Mutating a minibinder against a DUF4065 domain-containing protein

The target, a DUF4065 domain-containing protein: MMMTLQEAKLLNAIKYFVKNTNNVGRTKLFKLLYFWDFRFFEKHGKSITDLQYFTYPFGPVPDKLYNEIKEDKLPSYLNDDLVFEDSQEFDEDNEFKPFKVLLRDKKIDMAVFTPYEEEALKEVAYIFKDATASEMTEASHIHNSPWSKTLKEKGRFQEIDYFLAKSESTPYDDEEIRERMFLRENLLHNDYD

The starting binder, a helical protein of 63 residues: MEFIKEIIKEVIENLKEFLKKDPDNKLAQELLEKLEKALKNIEKKEDESDDEAREALEYLSFI

Predicted complex (target, then binder):
């Protein structure tokens, strides 16, 4: 099998966001993914993609994906369907130069998402449909957000702990979430024999 | 859908290996039972396999 479940969800979520939101460059896309994963963790106690997000100066960045794009080393499951235009540095002074994400193949396989994952995907796309990169950055900087807490406590370029997304509305306690994460790691691990 | 069917088969095999190490894990036992049932239904219903695959993914939502 060439693609894991998490990889299939990532590919099709990127396609969904590109087709269903406006002004989608690399910077906006990373934040859409962050809000999708962290919102889902708040509501359901798990990440959808298992991407690791880091405290970059202008907001949360999934640094593995960012480096793959920057170094022109995208894995085939993304590269076959997606084009990331050459990027400039992140620059919040000038919102007018969006770094574009384009689709070679516009077909989206929504069947890879559970109903709850699809609901969260649509919610994030709806909320941020017309948001600019600058507005997405401001949203990620909200007081007490996971990005803001990590920046304050650990500094820049640090991994943002998904558990910081928990609220009183999260249905599971830490131990329950860790038990489920342990089971999932043994069932869906990408680089494991 | 062939992709989702392959995912379900892989998860079933991994659950069986997991249960050798932790045989009393009720969450894993329940998931295995539900995924095996879903796979059986998918293999019986050629034109409706996508609906059965999405049901199997719903069981994964508990982890």
């Amino acid at each position: 099998m060439m693609m894991t479940l998490q990889e299939a969800k990532l590919l099709n979520a990127i396609k969904y966001f590109v087709k269903n939101t406006n002004n989608v460059g690399r910077t906006k896309l990373f934040k859409l993914l962050y809000f999708w994963d962290f919102r889902f963790f708040e509501k359901h106690g798990k990440s959808i993609t298992d991407l690791q997000y880091f405290t970059y100066p202008f907001g949360p960045v999934p640094d593995k994906l960012y480096n793959e794009i920057k170094e022109d080393k995208l894995p085939s499951y993304l590269n076959d369907d997606l084009v990331f235009e050459d990027s400039q540095e992140f620059d919040e002074d000038n919102e007018f130069k969006p770094f574009k994400v384009l689709l070679r193949d516009k077909k989206i396989d929504m069947a890879v998402f559970t109903p709850y994952e699809e609901e969260a995907l649509k919610e994030v796309a709806y909320i941020f449909k017309d948001a600019t990169a600058s507005e997405m950055t401001e949203a990620s900087h909200i007081h007490n957000s996971p990005w803001s807490k990590t920046l304050k406590e650990k500094g820049r370029f640090q991994e943002i702990d998904y558990f910081l997304a928990k609220s009183e509305s999260t249905p599971y306690d830490d131990e329950e979430i860790r038990e489920r994460m342990f089971l999932r790691e043994n069932l869906l691990h990408n680089d494991y024999d | 859908m062939e992709f989702i069917k392959e995912i379900i088969k892989e998860v079933i095999e991994n659950l069986k290996e997991f249960l050798k190490k932790d045989p009393d894990n009720k969450l894993a036992q329940e998931l295995l039972e539900k995924l095996e049932k879903a796979l059986k239904n998918i293999e019986k219903k050629e034109d409706e396999s996508d609906d059965e695959a999405r049901e199997a993914l719903e069981y994964l939502s508990f982890i």

The site draws on the target's N-terminal residues M2 to K9, the loop residue K46, the stretch from A111 to E117, and the C-terminal region from Y172 to D193. Each round mutates the template, meaning the best design so far, and is judged against it. All structures and effects on binding come from computational prediction, and none has been measured. The first template is the starting binder, which the prediction cannot place on the target with confidence.

1. What does S61Y do, near the end of the binder's third helix? It is predicted to be tolerated, with no real gain. Tyrosine keeps a hydroxyl group and adds a broad ring, but the binder's placement stays uncertain, so neither side chain can be assigned a partner. The template keeps S61.

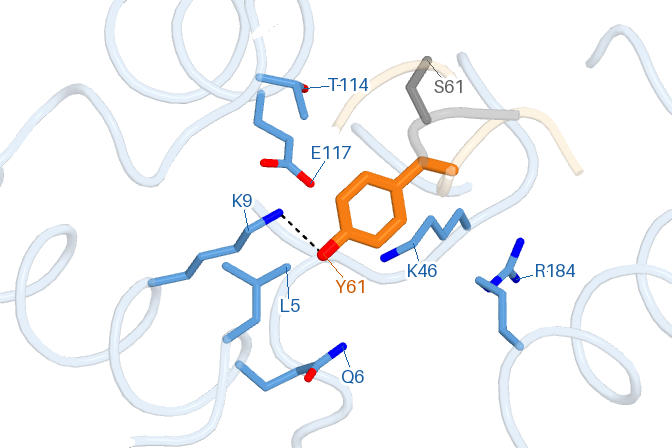
S61Y near target K9, K46, T114 and E117, with the old side chain in gray, the new one in orange and target residues in blue. In every panel, a dashed line is a polar contact in that particular model; some don't hold up in repeat predictions, and the text doesn't count them.

2. How does a still larger ring fare in S61W? The predicted effect is neutral. Tryptophan offers more hydrophobic surface than tyrosine, yet the binder again finds no reliable position. Aromatic bulk here does not seem enough to establish an interface, and the mutation is dropped.

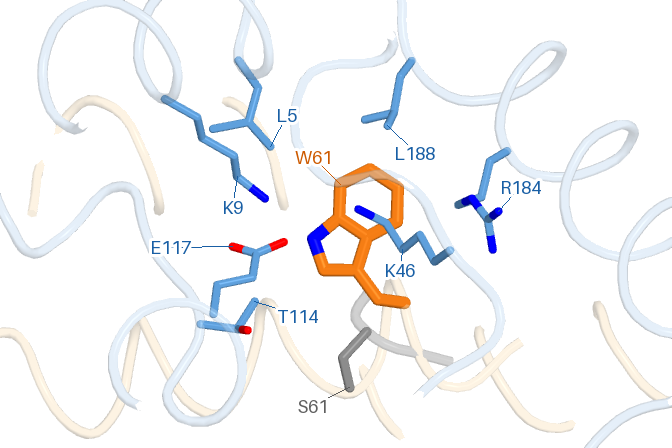
S61W with target K9, K46, T114, E117 and R184.

3. What happens when I7A trims a side chain in the first helix? It is predicted to be harmless and is not kept. Alanine suits a helix but gives up most of isoleucine's hydrophobic surface. Since neither version docks convincingly, the tie says little about what I7 could offer in a formed interface.

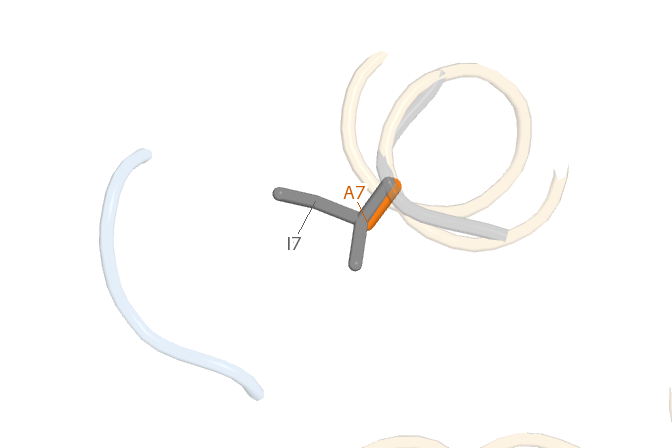
I7A, with the old binder overlaid on the new pose and no target residue near enough to draw.

4. Does N14H, further along the first helix, make a difference? The prediction shows essentially none. Asparagine and histidine can both donate and accept hydrogen bonds, but no dependable binding arrangement emerges with either, and N14 stays.

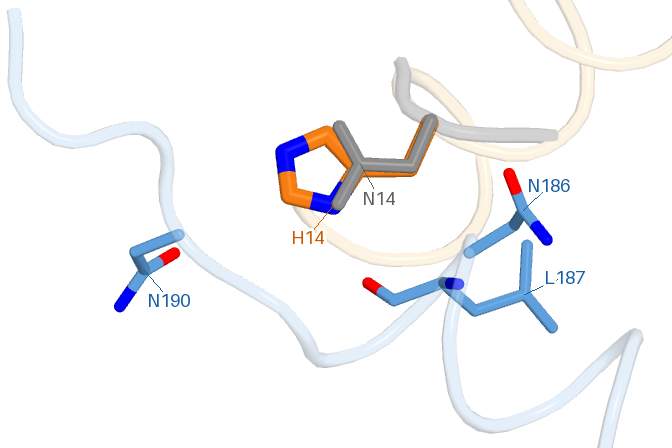
N14H beside target N186, L187 and N190.

5. What about L31M, in the second helix? It is predicted to be tolerated. Methionine is a more flexible hydrophobic residue of similar size, and this mild exchange leaves the docking unresolved. The template is unchanged.

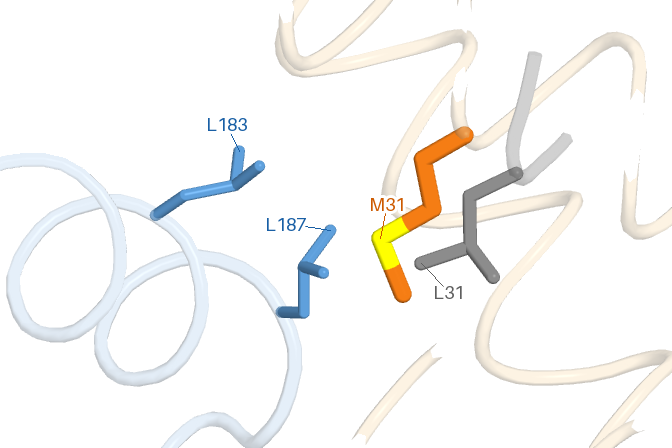
L31M with target L183 and L187.

6. How does L27Y+L60F+I63D compare? It comes out behind in the prediction and is discarded. Aromatic rings replace leucines in the second and third helices, and the hydrophobic final residue becomes acidic. Neither design has a trustworthy pose, so contacts cannot explain the decline or single out a mutation.

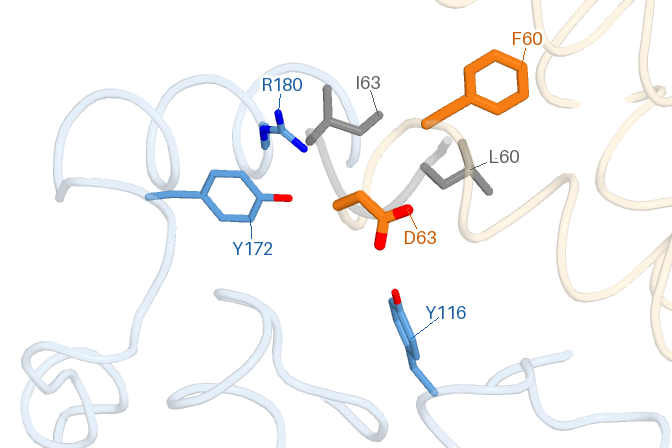
I63D and L60F near target Y116, Y172 and R180, with the old binder overlaid on the new pose.

7. What if position 31 turns polar, with L31Q? The predicted effect is again neutral, and the binder's location remains in doubt. Leucine, methionine and glutamine fare alike, suggesting that this position is not what limits the design at this stage. L31 remains.

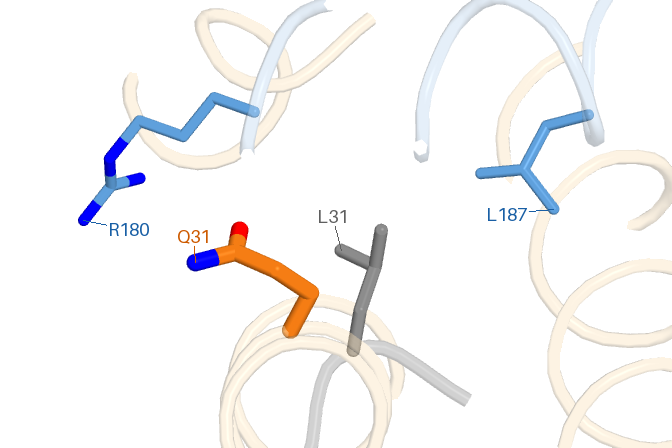
L31Q with target R180 and L187.

8. Does V11T, in the first helix, change the picture? It is predicted to be harmless but no improvement. Threonine keeps valine's branched shape while trading a methyl group for a hydroxyl. V11 had no assignable partner, and T11 only grazes target L187. The mutation is not carried forward.

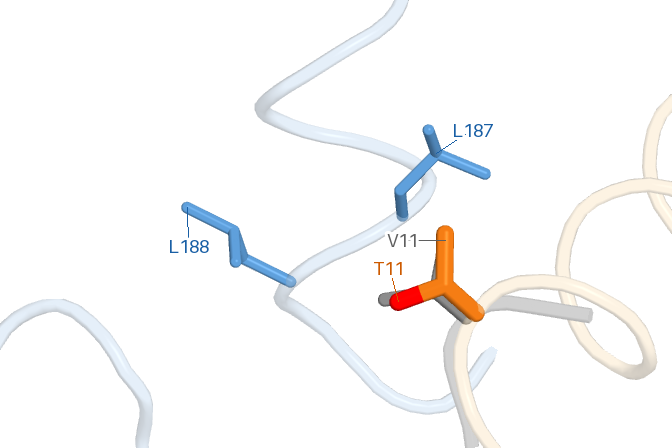
V11T beside target L187 and L188.

9. What comes of removing a negative charge with E6A? It is predicted to be tolerated. The glutamate's surroundings were uncertain, and the alanine makes no consistent contact with the target. With nothing gained, E6 stays in the first helix.

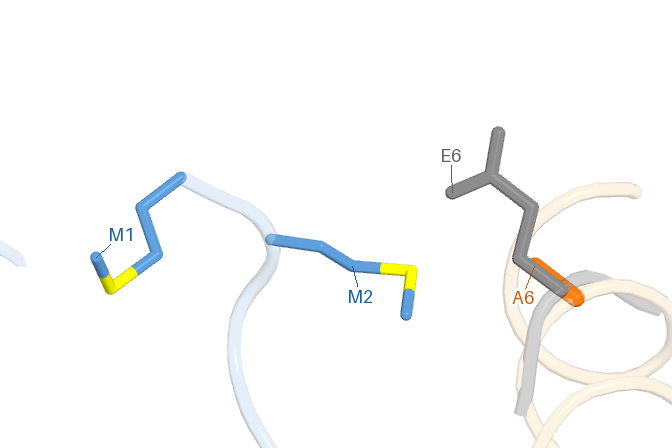
E6A near target M1 and M2.

10. And removing a charge one turn along, with E10Q? This is predicted to be advantageous, and it becomes the template. The binder now settles into a defined position, although Q10 itself only brushes target M2. Glutamine preserves glutamate's length without its charge, which might ease the approach to the target or alter the helix's own electrostatics. So light a contact does not explain the gain by itself.

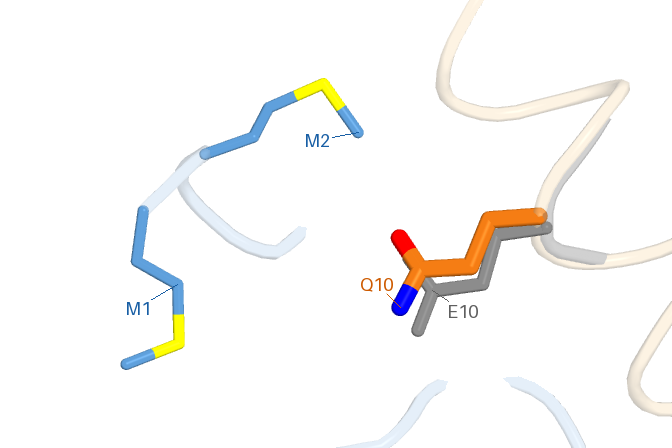
E10Q near target M1 and M2.

11. What does F3T do at the start of the first helix? It is predicted to be severely damaging. In the template, the F3 ring nestles among target M2, M3, L5, A8 and V112, a hydrophobic cluster well suited to a large nonpolar group. With small, polar threonine there, the whole binder loses its reliable placement. This single mutation points to F3 as an anchor, and phenylalanine is retained.

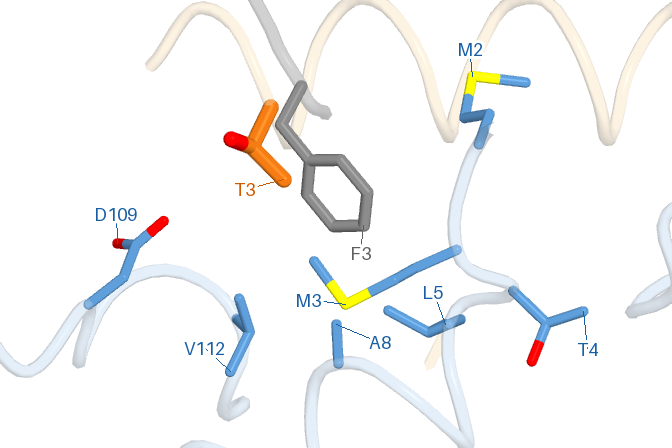
F3T among target M2, M3, L5, A8 and V112.

12. How does L15A+E17R+D50E fare? The predicted effect is strongly positive, and all three mutations enter the template. Binder L15 rested against target L187, which A15 hardly reaches. Meanwhile binder F18 gains contact with L187, V11 with target L188, and L60 with target L5, while binder N14 gives up a hydrogen bond to target H189. A smaller residue at 15 may let the neighboring hydrophobic side chains seat better. Positions 17 and 50 have no lasting target contact before or after, though E17R could help at a distance by reversing a charge. No mutation was tested alone, so the credit belongs to the set.

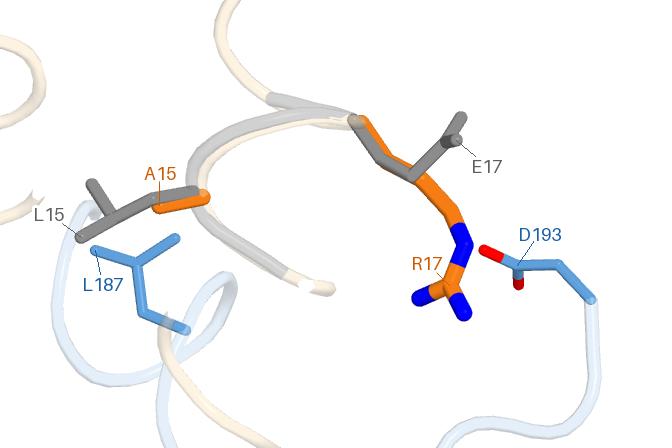
L15A and E17R with target L187 and D193.

13. What is the effect of F3L+L57V+S61D? The design is predicted to bind much more weakly and is set aside. Of the cluster that held F3, leucine retains only target M3. In the third helix, L57 lay against target L5, V112, F113 and T114, whereas the shorter valine loses L5 and merely skims A111 to T114. D61 keeps the backbone hydrogen bond to target K46, adds a salt bridge to it and meets T114, but also brings its negative charge close to target E117. Binder I4 and E58 pick up target V112 and P115, respectively, while I7 leaves target T4. Thinner hydrophobic packing is a plausible cause, in line with F3T, but the three effects cannot be separated.

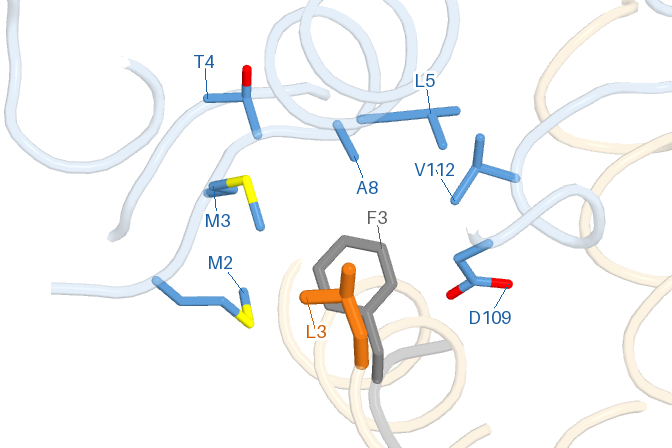
F3L among target M2, M3, L5, A8 and V112.

14. Does reversing a charge with E6K matter? It is predicted to be harmless, and the template stays as it is. Glutamate and lysine both lie against target M2, presumably through the nonpolar stems of their side chains. Given that alanine also tied earlier, position 6 appears to care little about charge.

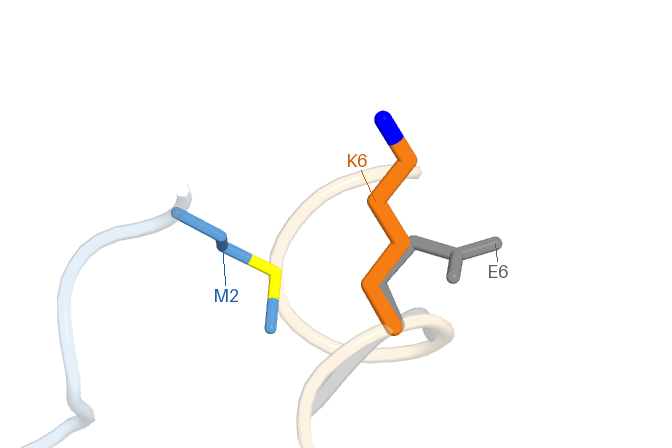
E6K beside target M2.

15. What follows from V11W+L60E+S61L? It falls far behind in the prediction and is dropped. In the template, V11 contacts target L188, L60 contacts target L5, and the backbone of S61 hydrogen bonds to target K46. The mutant has no credible docked position. Tryptophan may be too large for valine's space, and glutamate is a poor chemical partner for a leucine, but either explanation is an inference, and S61L may also contribute.

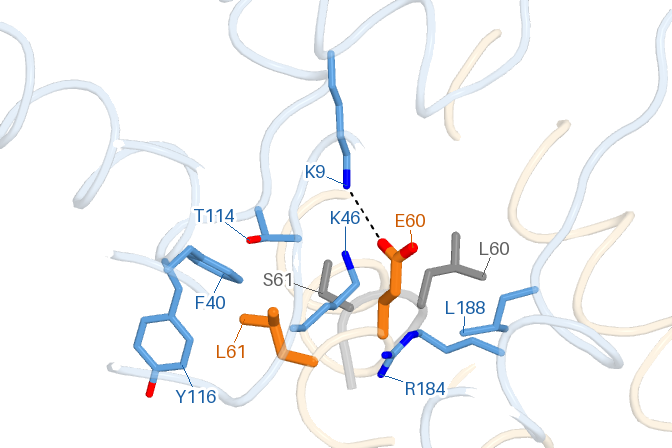
S61L and L60E near target K9, K46, T114 and R184.

16. How does N14Y+L31F+I63L turn out? It is predicted to be very harmful and is not adopted. N14 hydrogen bonds to the backbone of target L187 and H189. Tyrosine still touches L187 but exchanges those bonds for one to N190. At the binder's tip, I63 lies against target L183, R184 and L187, with backbone hydrogen bonds to K46 and R184, whereas leucine keeps only the packing against R184. F31 presses on L187 more than L31 did, and binder L27, A28 and E58 gain target R180, L183 and P115, respectively, as I7 loses T4. The pattern suggests a shifted binder whose new contacts do not repay the lost ones, although no single mutation can be blamed.

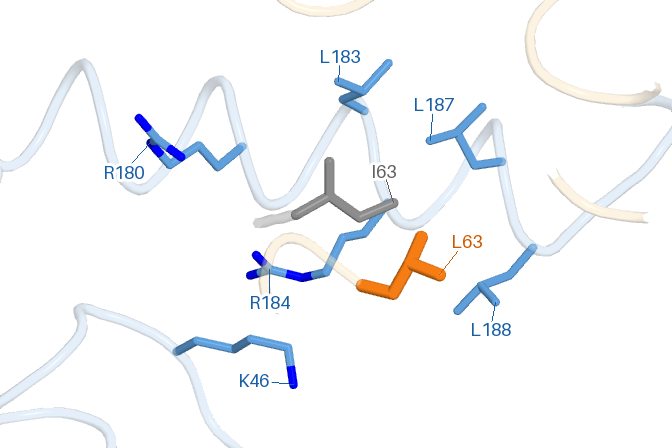
I63L with target K46, L183, R184 and L187.

17. What does a charge reversal in the first helix do in E13K? It is predicted to be helpful, and it joins the template. E13 had no persistent partner, while K13 comes just within reach of target D191 and D193. Replacing a negative charge with a positive one near this acidic tail probably improves the electrostatic match, even with little direct contact. The gain comes despite binder L57 losing touch with target F113.

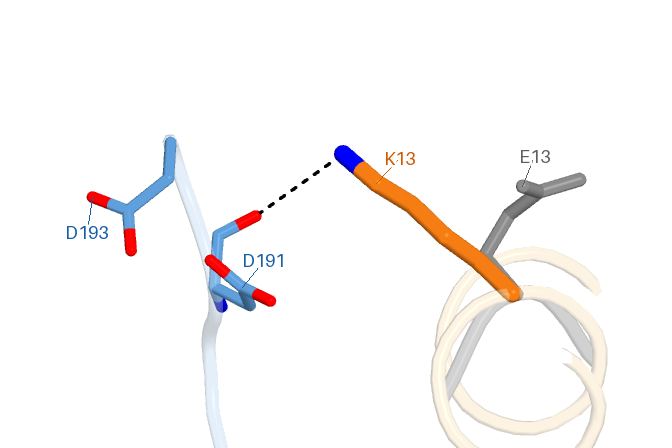
E13K near target D191 and D193.

The best design carries E10Q+E13K+L15A+E17R+D50E. It comes out far ahead of the starting binder in the prediction, and its interface is modelled with confidence.

Its sequence: MEFIKEIIKQVIKNAKRFLKKDPDNKLAQELLEKLEKALKNIEKKEDESEDEAREALEYLSFI

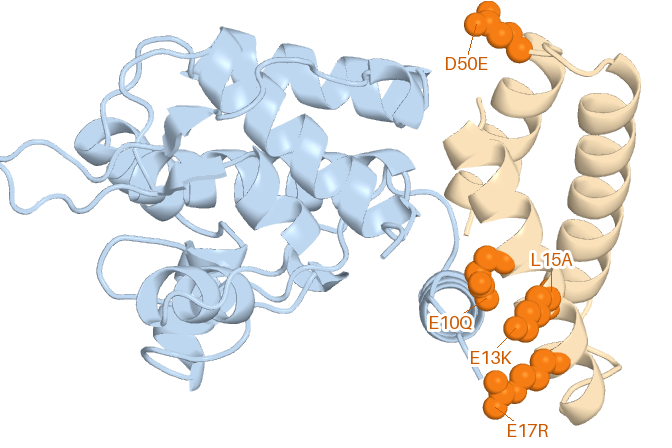
The final complex, with the target in pale blue, the binder in pale orange and the side chains that differ from the start as orange spheres.

What does this target want from a binder? The predictions favor covering two hydrophobic areas. On the first, binder F3 sits among target M2, M3, L5, A8 and V112, with I7, L57 and L60 also gathered around L5. A large nonpolar ring at position 3 has the clearest support. On the second, binder V11, F18, L27 and I63 together cover target F182, L183, L187 and L188. The favored arrangement has a compact hydrophobic residue at 11, an aromatic at 18, isoleucine at 63 and a small residue at 15, although the evidence for these comes from combined mutations and modelled contacts.

Around this packing, the predictions favor short polar residues at 14 and 61. Binder N14 hydrogen bonds to the target's backbone at L187 and H189, while S61 bonds to target K9 and, through its own backbone, to K46. They also favor neutral glutamine over glutamate at 10, and positive charge facing the acidic tail, where binder K13 approaches D191 and D193, and R17 forms a salt bridge with D191 in the final model. Position 6 is permissive.

The predictions argue most directly against a small polar residue at 3 and a glutamate at 10 or 13. More tentatively, they discourage shrinking L57, putting acids at 60, 61 or 63, and placing bulky rings at 11 or 14, since each of these appears only alongside other mutations in designs that fell behind.